The target is the DUF7674 domain-containing protein from Mucilaginibacter, possibly one domain of it: MSAWRKRAIECLPSLKKDFEDPQTSIYGVFMELLPVTVASHKSNNVAQLKKNYDFAEWCFRQKSENLWNAAGVSFYEHLGDKSETL

The starting antibody has a heavy chain (HC) and a light chain (LC), each numbered sequentially from its first residue: VH: EVKLQESGGGLVQPGGSMKLSCVASGFTFSNAWLSWVRQSPEKGLEWVAEIQLQIFGGATHYAESVKGKFIISRDDSKSRLYLQMNSLRAEDTGIYYCVLLLTGPDQNTYWGQGTSVTVSS VL: DIQLTQSPAFMAASPGEKVTITCSVSSSDDTDEFHWYQQKSETSPKPWIYGASTLASGVPVRFSGSGSGTSYSLTISSMEAEDAATYYCQQEEIGPQTFGGGTKLEIK

In silico complex, binder last:
């Protein structure tokens, strides 16, 4: 199992089956992660926020365009308007 | 520092059994994604099995060539990974590596030194 | 079953030459990640390039990786004696992980 799927499961264990689905792409992972991140900001869930941002940062630092671009367009761009509270 | 040491290899007759062990230190073992990979001159590198973290249910997956013959397991209290190998055949001959992934800021994949398994009459 | 075909199986290069090693994947539909390993005689394989193009820690910048879909390559911009090794490609999916047959690279 690929490293980004393993990391996604560590972020959101409740979605393990979705992240193990061959049809789930890294863009699909960020689509699931985004609403959880927004909710975690609203509830001040610092532990979940750290996991989600660490995963996105790891993807963004990869030279693989697929991972880097997914973190940028599917996560950071959408959070830019909503992440001011932390 | 991360350290991995395989043991339990050796000479075994066809149809025999053998249990490999990998002892690990320098990290929180229960956080590691663990696998076995083998290498032979004829087949090169072959993935054998993987086992997930216990907190995610400890799910196991096997290469088709070893399914029903090999059993991967982990004992987090002893920081050990195991491979029980049954019904061994000549094609199971090779060097067996303990391999782990630790998720962190960097890509952290570690390989042990390997233990040699020879299946021969 | 996904098959990885490395080319060439054996190659020799002089110091300073550009080296390109290729790996072809029989199907791209299920490939999540693609990696390269370096193995020297009597040692275990070392992670070398992961995610097709990201250098592992300590890997010299003369190495690069590229590719997508069914075609991947490892390039050494200027061959050095210490680069003599066997290089393996690997693909990862949900279940099976498959390695290429290896490319043995020697220094002339």
């Amino acid at each position: 199992m690929s490293a980004w799927r393993k990391r996604a499961i560590e972020c959101l264990p409740s979605l393990k089956k979705d992240f193990e689905d061959p049809q789930t792409s890294i863009y699909g992972v960020f689509m699931e992660l985004l609403p959880v991140t927004v909710a975690s900001h609203k509830s001040n869930n610092v532990a979940q926020l750290k996991k989600n941002y660490d995963f996105a940062e790891w993807c963004f630092r990869q030279k693989s365009e697929n991972l880097w671009n997914a973190a940028g367009v599917s996560f950071y761009e959408h959070l830019g308007d909503k992440s001011e509270t932390l | 520092e991360v350290k991995l040491q395989e043991s339990g290899g050796g000479l075994v007759q066809p149809g025999g059994s053998m249990k490999l062990s990998c002892v690990a230190s320098g990290f929180t073992f229960s956080n590691a994604w663990l696998s076995w990979v083998r290498q032979s001159p004829e087949k090169g590198l072959e993935w054998v099995a993987e086992i997930q973290l216990q907190i995610f249910g400890g799910a196991t997956h096997y290469a088709e060539s070893v399914k029903g013959k090999f059993i991967i397991s982990r004992d987090d209290s002893k920081s050990r990974l195991y491979l029980q190998m049954n019904s061994l055949r000549a094609e199971d001959t090779g060097i067996y590596y303990c391999v782990l992934l630790l998720t962190g800021p960097d890509q952290n994949t570690y390989w042990g030194q390997g233990t040699s398994v020879t299946v021969s009459s | 079953d996904i098959q990885l075909t490395q080319s060439p199986a054996f190659m020799a290069a002089s110091p300073g030459e550009k080296v390109t090693i290729t790996c072809s994947v029989s199907s791209s539909d299920d490939t999540d990640e693609f990696h390269w390993y370096q193995q020297k005689s009597e040692t275990s394989p070392k992670p070398w390039i992961y995610g097709a193009s990201t250098l592992a820690s300590g890997v010299p910048v003369r190495f690069s990786g590229s590719g997508s879909g069914t075609s991947y390559s490892l390039t050494i911009s200027s061959m050095e004696a210490e680069d003599a090794a066997t290089y393996y490609c690997q693909q990862e999916e949900i279940g099976p992980q498959t390695f290429g047959g290896g490319t043995k690279l020697e220094i002339k």

Every structure and every effect on binding described here is computed, and none has been measured at the bench.

### Variant 1: LC E33R

Predicted affinity annotation (LC E33R): a large decline from the parent, which stays as it is. In the parent, LC E33 sits in CDR-L1, against the target's S2, A3 and W4. Its side chain also hydrogen-bonds to the backbone of A3 and W4. With arginine there, the model no longer settles on a believable binding pose, so there are no new contacts to read. The swap reverses the charge beside a target segment that already carries R5, K6 and R7, and repulsion is a plausible reason for the loss.

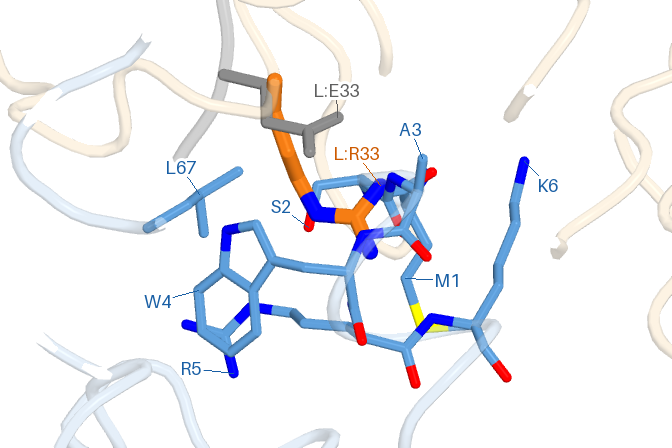
LC E33R laid onto the parent's pose, with the old side chain in gray, the new one in orange and the target's M1, S2, A3, W4, R5, K6 and L67 in blue. These views use one predicted model apiece and draw its polar contacts as dashes; the text follows the consensus of the predictions, so the two can differ.

### Variant 2: HC W33F, HC L101I and LC D32E

Engagement of the target by this triple variant is predicted to wane severely, and the parent is kept. HC W33, in CDR-H1, packs against the target's M1, K6 and I9 and hydrogen-bonds to E10. HC L101, in CDR-H3, covers A3 and K6. LC D32, in CDR-L1, forms a salt bridge with R5, hydrogen-bonds to S2 and packs against S2, W4 and R5. All three swaps look conservative, yet the model loses its grip on the complex. Phenylalanine cannot make tryptophan's side-chain hydrogen bond, which may contribute, but nothing here separates the three.

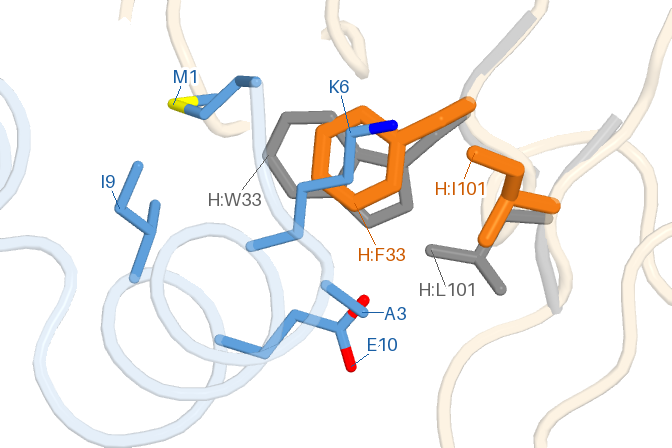
HC W33F and HC L101I laid onto the parent's pose, near the target's M1, A3, K6, I9 and E10.

### Variant 3: HC D106N, LC G51I and LC S53H

When you put these three swaps into the binder, predicted affinity for the target rises plainly, and the variant becomes the new parent. HC N106, in CDR-H3, keeps the backbone hydrogen bond to the target's R7 that D106 made. The larger changes are in CDR-L2. LC G51 only grazed S64, while I51 packs against W58, Q62 and L67. LC H53 now rests on K63, where S53 made only slight contact. There are costs: LC E93 loses a backbone hydrogen bond with M1, and LC I94 loses its packing on R5 and E20. Glycine has no side chain, so isoleucine probably helps by adding nonpolar surface, though the gain belongs to the trio.

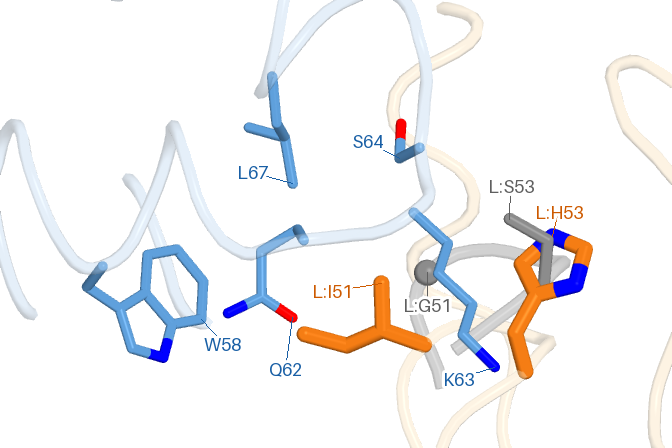
LC G51I and LC S53H beside the target's W58, Q62, K63, S64 and L67.

### Variant 4: LC D29S, LC D30L and LC E33R

The predicted consequence of this CDR-L1 trio is severely weakened binding, so the parent stands. Before the swaps, LC D29 lightly touches the target's W4 and N66, and D30 makes a backbone hydrogen bond to N66. E33 packs on S2, A3 and W4, with its side chain bonded to the backbone of A3. Afterward, no pose can be trusted. LC E33R had the same predicted effect alone in the starting design, so its charge reversal is a likely contributor. What D29S and D30L do by themselves stays unknown.

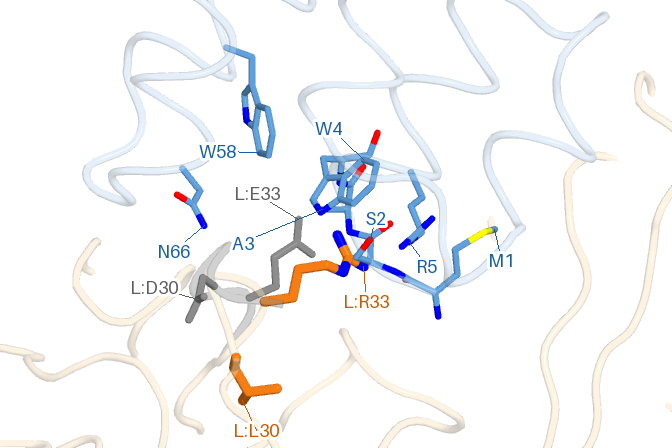
LC E33R and LC D30L laid onto the parent's pose, near the target's M1, S2, A3, W4, R5, W58 and N66.

### Variant 5: HC W33Y, HC F56D, HC T103Q and LC I51H

Together, these four swaps are predicted to make binding far weaker, and the parent is unchanged. HC W33 holds its place against the target's M1, K6, I9 and E10. HC F56, in CDR-H2, packs on I9, E10, P13 and K16. HC T103, in CDR-H3, packs on R7 and E10 and hydrogen-bonds to E10, while LC I51 covers W58, Q62 and L67. The model finds no dependable arrangement for the replacements. F56D puts a charge where a nonpolar ring met I9 and P13, a plausible handicap, but the blame cannot be divided.

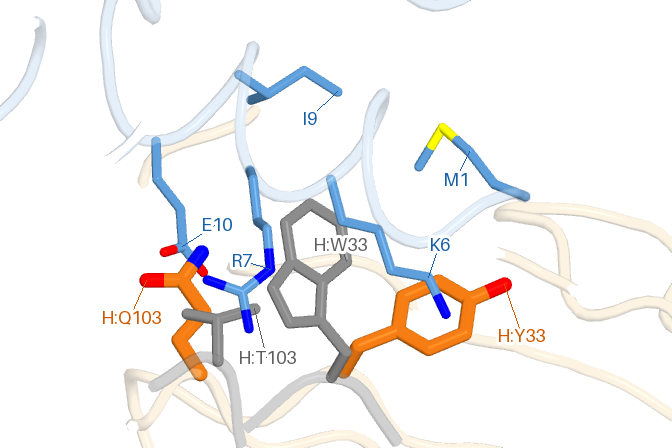
HC W33Y and HC T103Q laid onto the parent's pose, near the target's M1, K6, R7, I9 and E10.

### Variant 6: HC F56L

Predicted affinity annotation (HC F56L): a plain improvement over the parent, whose place it takes. Leucine still packs on the target's I9 and P13 but gives up phenylalanine's contacts with E10 and K16. Elsewhere, HC W33 now packs on E10 too, and LC D32 gains a hydrogen bond and packing with S2 while leaving S64. Leucine may suit this spot because it stays nonpolar with less bulk. As this is a lone swap, the predicted gain is its own.

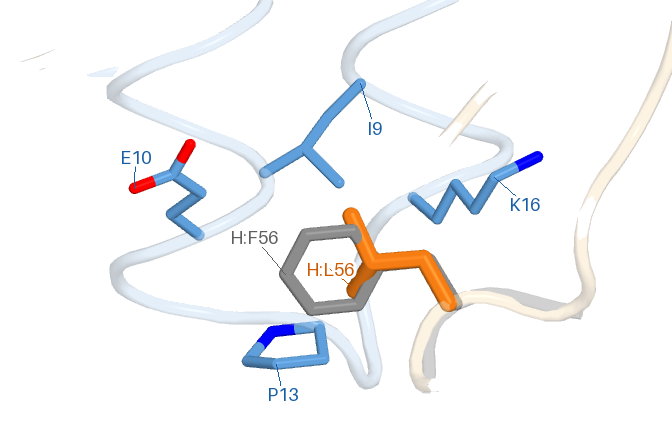
HC F56L beside the target's I9, E10, P13 and K16.

### Variant 7: LC H53S

Engagement of the target by the LC H53S variant is predicted to wane, plainly though not drastically, and the parent is retained. Histidine in CDR-L2 packs on the target's K63 and S64; serine keeps only K63. The side chain of HC E50, in CDR-H2, also loses its hydrogen bond to the backbone of M1, a change the swap does not obviously explain. Serine's smaller side chain offers less surface, which probably accounts for the lost contact with S64.

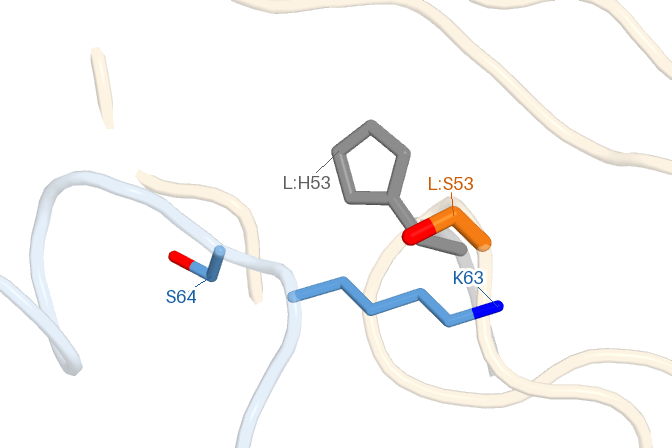
LC H53S beside the target's K63 and S64.

### Variant 8: HC Q52H, LC E33H, LC I51T and LC T54H

When you put these four swaps into the binder, predicted affinity for the target falls steeply, and the parent remains. HC Q52, in CDR-H2, hydrogen-bonds to the target's K16 and E20. LC E33 packs on S2, A3 and W4 and bonds to the backbone of A3 and W4. LC I51 covers W58, Q62 and L67, while LC T54 makes only slight contact with Q62. None of the new contacts can be read with confidence. Threonine is smaller and more polar than isoleucine, a poorer match for W58 and L67, but that is one possible cause among four swaps.

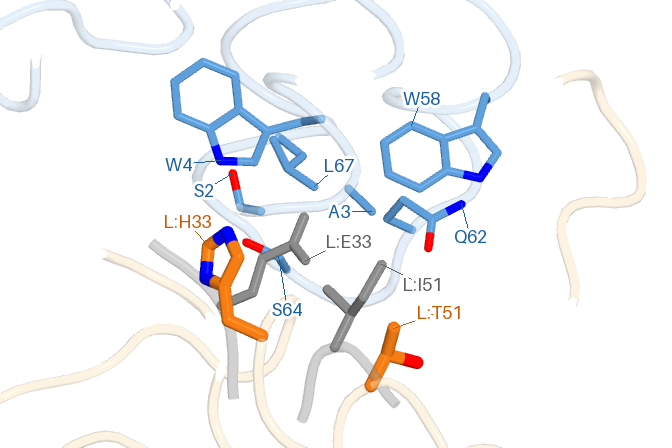
LC E33H and LC I51T near the target's S2, A3, W4, W58, Q62, S64 and L67.

### Variant 9: HC T103I, HC P105V and LC D32Y

The predicted consequence of this trio is severely weakened binding, and the parent carries on. This time a pose survives, so the losses are visible. HC I103 still packs on the target's R7 and E10, but T103's hydrogen bonds to both are gone. HC V105, like P105, makes only slight contact. LC Y32 has no lasting contact, whereas D32 paired with R5 and engaged S2 and W4. HC L101 also leaves A3, and HC N106 loses its backbone bond to R7. Losing the negative charge opposite R5 is a likely factor, though not an isolated one.

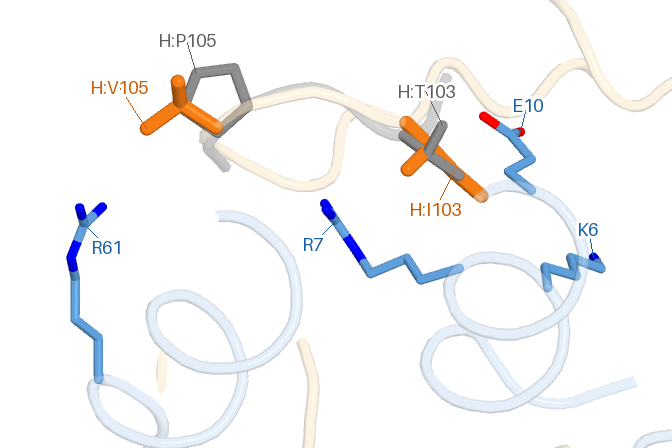
HC T103I and HC P105V near the target's K6, R7, E10 and R61.

### Variant 10: HC W33Y, HC Q52A, HC L101E and LC I94V

These four swaps together are predicted to make binding much weaker, leaving the parent in place. They replace HC W33's packing on the target's M1, K6, I9 and E10 and its bond to E10, HC Q52's hydrogen bonds to K16 and E20, and HC L101's cover over A3 and K6. LC I94, in CDR-L3, had packed on M1, E20 and P22. No reliable pose emerges. Alanine cannot make glutamine's side-chain hydrogen bonds, one plausible cost among several.

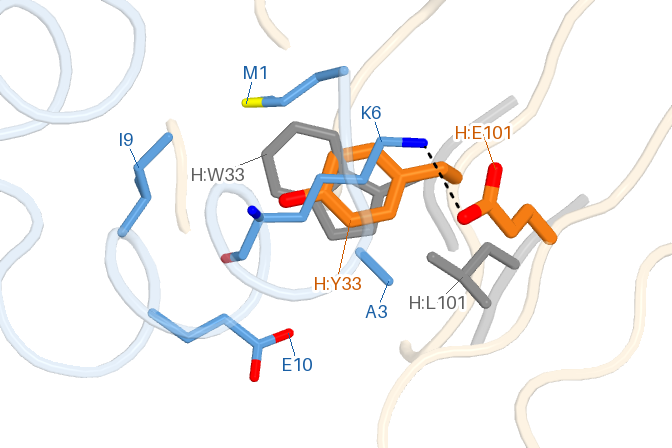
HC W33Y and HC L101E near the target's M1, A3, K6, I9 and E10.

### Variant 11: HC L56F, HC L101S, LC I51G and LC I94V

Predicted affinity annotation (these four swaps): a plain decline from the parent, which is kept. HC F56 recovers packing on the target's E10 and K16, alongside I9 and P13. HC S101 trades packing on A3 and K6 for a hydrogen bond to K6. LC G51 and V94 have no lasting contacts, and LC D32 loses its contacts with S2 and its packing on R5. Removing isoleucine's side chain at LC 51 gives up nonpolar cover, probably part of the cost.

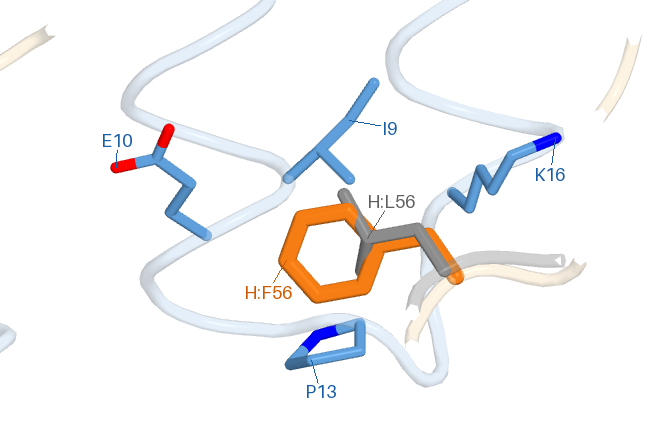
HC L56F beside the target's I9, E10, P13 and K16.

### Variant 12: LC I51L, LC E92S and LC E93P

Engagement of the target by this light-chain trio is predicted to wane sharply, so the parent holds. LC I51 packs on the target's W58, Q62 and L67. In CDR-L3, E92 packs on S2 and E93 lightly touches M1 and S2. The swapped version gives no trustworthy pose. Leucine is about as nonpolar as isoleucine, so polarity does not explain the result; proline's rigid backbone at 93 may matter more.

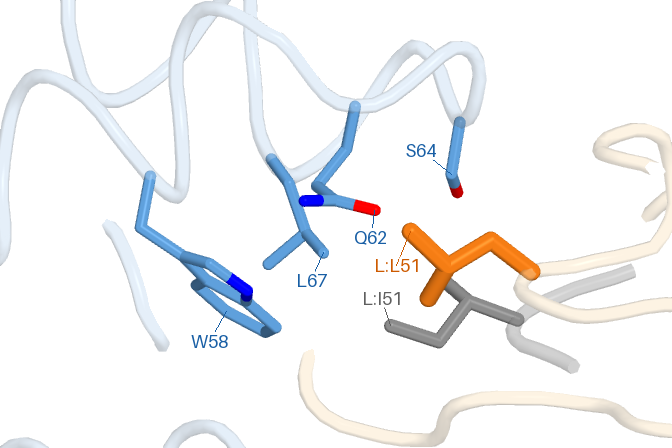
LC I51L laid onto the parent's pose, near the target's W58, Q62, S64 and L67.

### Variant 13: HC W33D, HC L101M and HC T103W

When you put these three swaps into the binder, predicted affinity for the target falls heavily, and the parent is untouched. HC W33 anchors on the target's M1, K6, I9 and E10, L101 on A3 and K6, and T103 on R7 and E10, with hydrogen bonds to both. No confident replacement for these contacts appears. W33D removes a large aromatic surface and sets a negative charge near E10, a likely but unisolated problem.

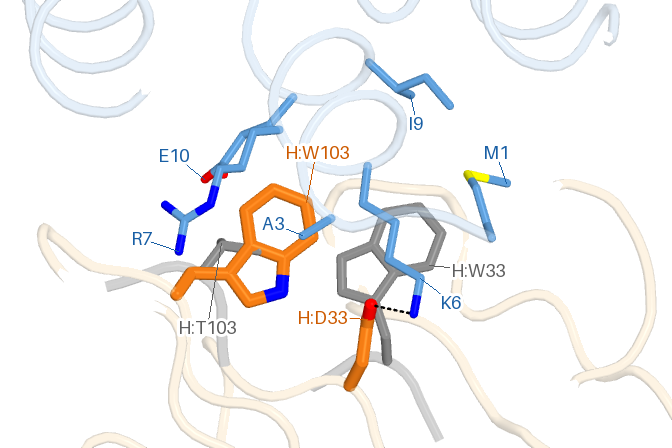
HC T103W and HC W33D near the target's M1, A3, K6, R7, I9 and E10.

### Variant 14: HC G104H

The predicted consequence of HC G104H is plainly weakened binding, and the parent stays. Glycine in CDR-H3 makes a backbone hydrogen bond to the target's R7. Histidine loses it and only brushes R7 and E10. Nearby, HC N106 loses its own backbone bond to R7, and HC L101 no longer packs on A3. Added bulk probably disturbs a tight stretch of the loop.

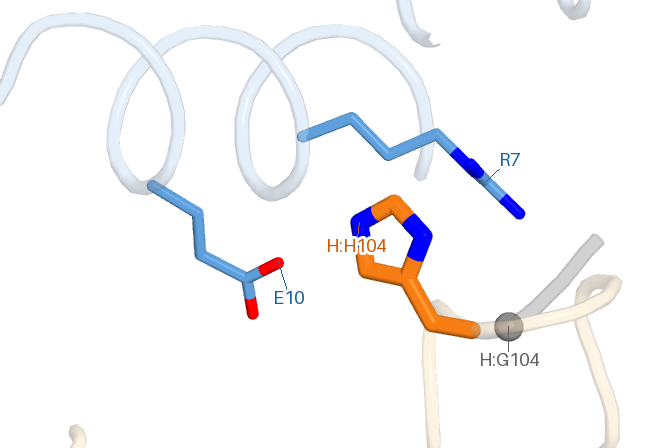
HC G104H beside the target's R7 and E10.

### Variant 15: HC L101M, LC E33T, LC E93Q and LC I94L

These four swaps are predicted to make binding plainly weaker, and the parent is kept. HC M101 still covers the target's A3 and K6, and LC L94 even adds R5 and D21 to its contacts with M1, E20 and P22. LC Q93 touches only M1, lightly. LC T33 keeps S2 but loses A3, W4 and the bonds to their backbone. HC E50 also loses its bond to M1's backbone, and LC D32 its contacts with S2. Threonine's shorter, uncharged side chain is a plausible weak point, though the swaps came together.

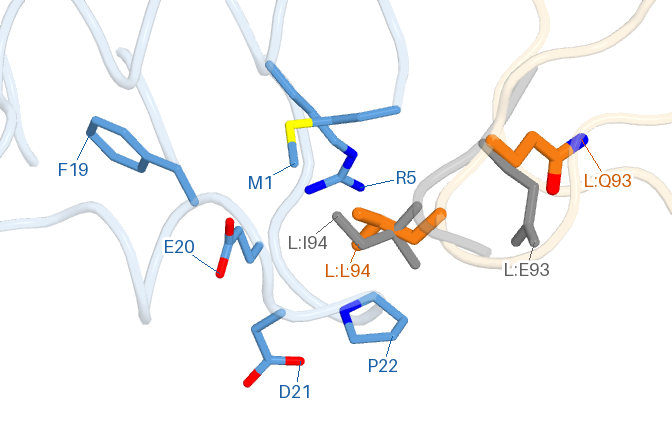
LC I94L and LC E93Q near the target's M1, R5, F19, E20, D21 and P22.

### Variant 16: HC L101F, HC N108M, LC E93M and LC I94V

Predicted affinity annotation (these four swaps): a plain improvement over the parent, so this variant replaces it. HC F101 packs on the target's A3 and K6, as leucine did, and HC residue 108 has no lasting contact before or after. LC M93 gains a backbone hydrogen bond with S2 and packs on P22. LC V94 trades M1 for R5 while keeping E20 and P22, and LC E92 now packs on M1. Methionine's nonpolar side chain plausibly suits P22 better than glutamate's charge, but the gain is shared by four swaps.

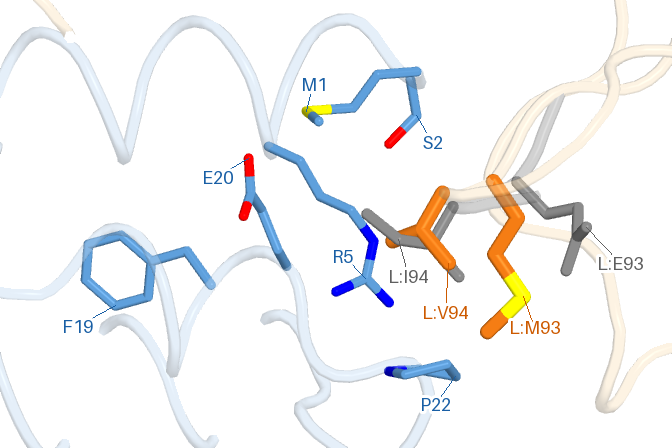
LC I94V and LC E93M near the target's M1, S2, R5, F19, E20 and P22.

### What this target wants from a binder

The last variant is the best design overall, predicted to bind far better than the starting antibody: VH: EVKLQESGGGLVQPGGSMKLSCVASGFTFSNAWLSWVRQSPEKGLEWVAEIQLQILGGATHYAESVKGKFIISRDDSKSRLYLQMNSLRAEDTGIYYCVLFLTGPNQMTYWGQGTSVTVSS VL: DIQLTQSPAFMAASPGEKVTITCSVSSSDDTDEFHWYQQKSETSPKPWIYIAHTLASGVPVRFSGSGSGTSYSLTISSMEAEDAATYYCQQEMVGPQTFGGGTKLEIK

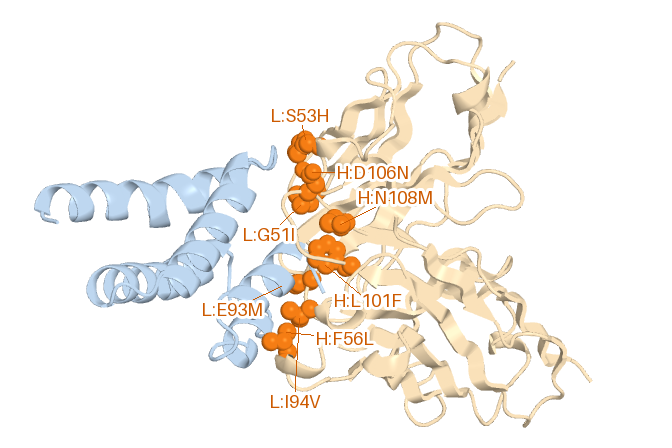
The whole final complex, with the target in pale blue, the binder in pale orange and the side chains that differ from the start as orange spheres.

The predictions favor a tryptophan at HC 33, against the target's M1, K6, I9 and E10; phenylalanine, tyrosine and aspartate all fell, though always alongside other swaps. At HC 56 they favor a compact nonpolar side chain: leucine beat phenylalanine on its own. HC 101 also suits a nonpolar residue over A3 and K6, with phenylalanine in the best design, but its separate effect is untested.

Keep glycine at HC 104, where histidine alone hurt. Threonine at HC 103 and glutamine at HC 52 are best kept for their hydrogen bonds, since every variant replacing them fell, if never singly.

On the light chain, acidic residues suit the target's basic N-terminal stretch. Glutamate at 33 has the firmest support, because arginine alone was ruinous in prediction; aspartate at 32, facing R5, has only combined evidence. In CDR-L2, isoleucine at 51 offers nonpolar cover for W58 and L67, and histidine at 53 outdoes serine when tested alone. In CDR-L3, methionine at 93 and valine at 94 belong to the best design, yet valine also appeared in variants that fell, so its value may depend on its neighbors.

Above all, the predictions advise against positive charge at LC 33, bulk at HC 104 and several simultaneous changes to residues that already hold the target.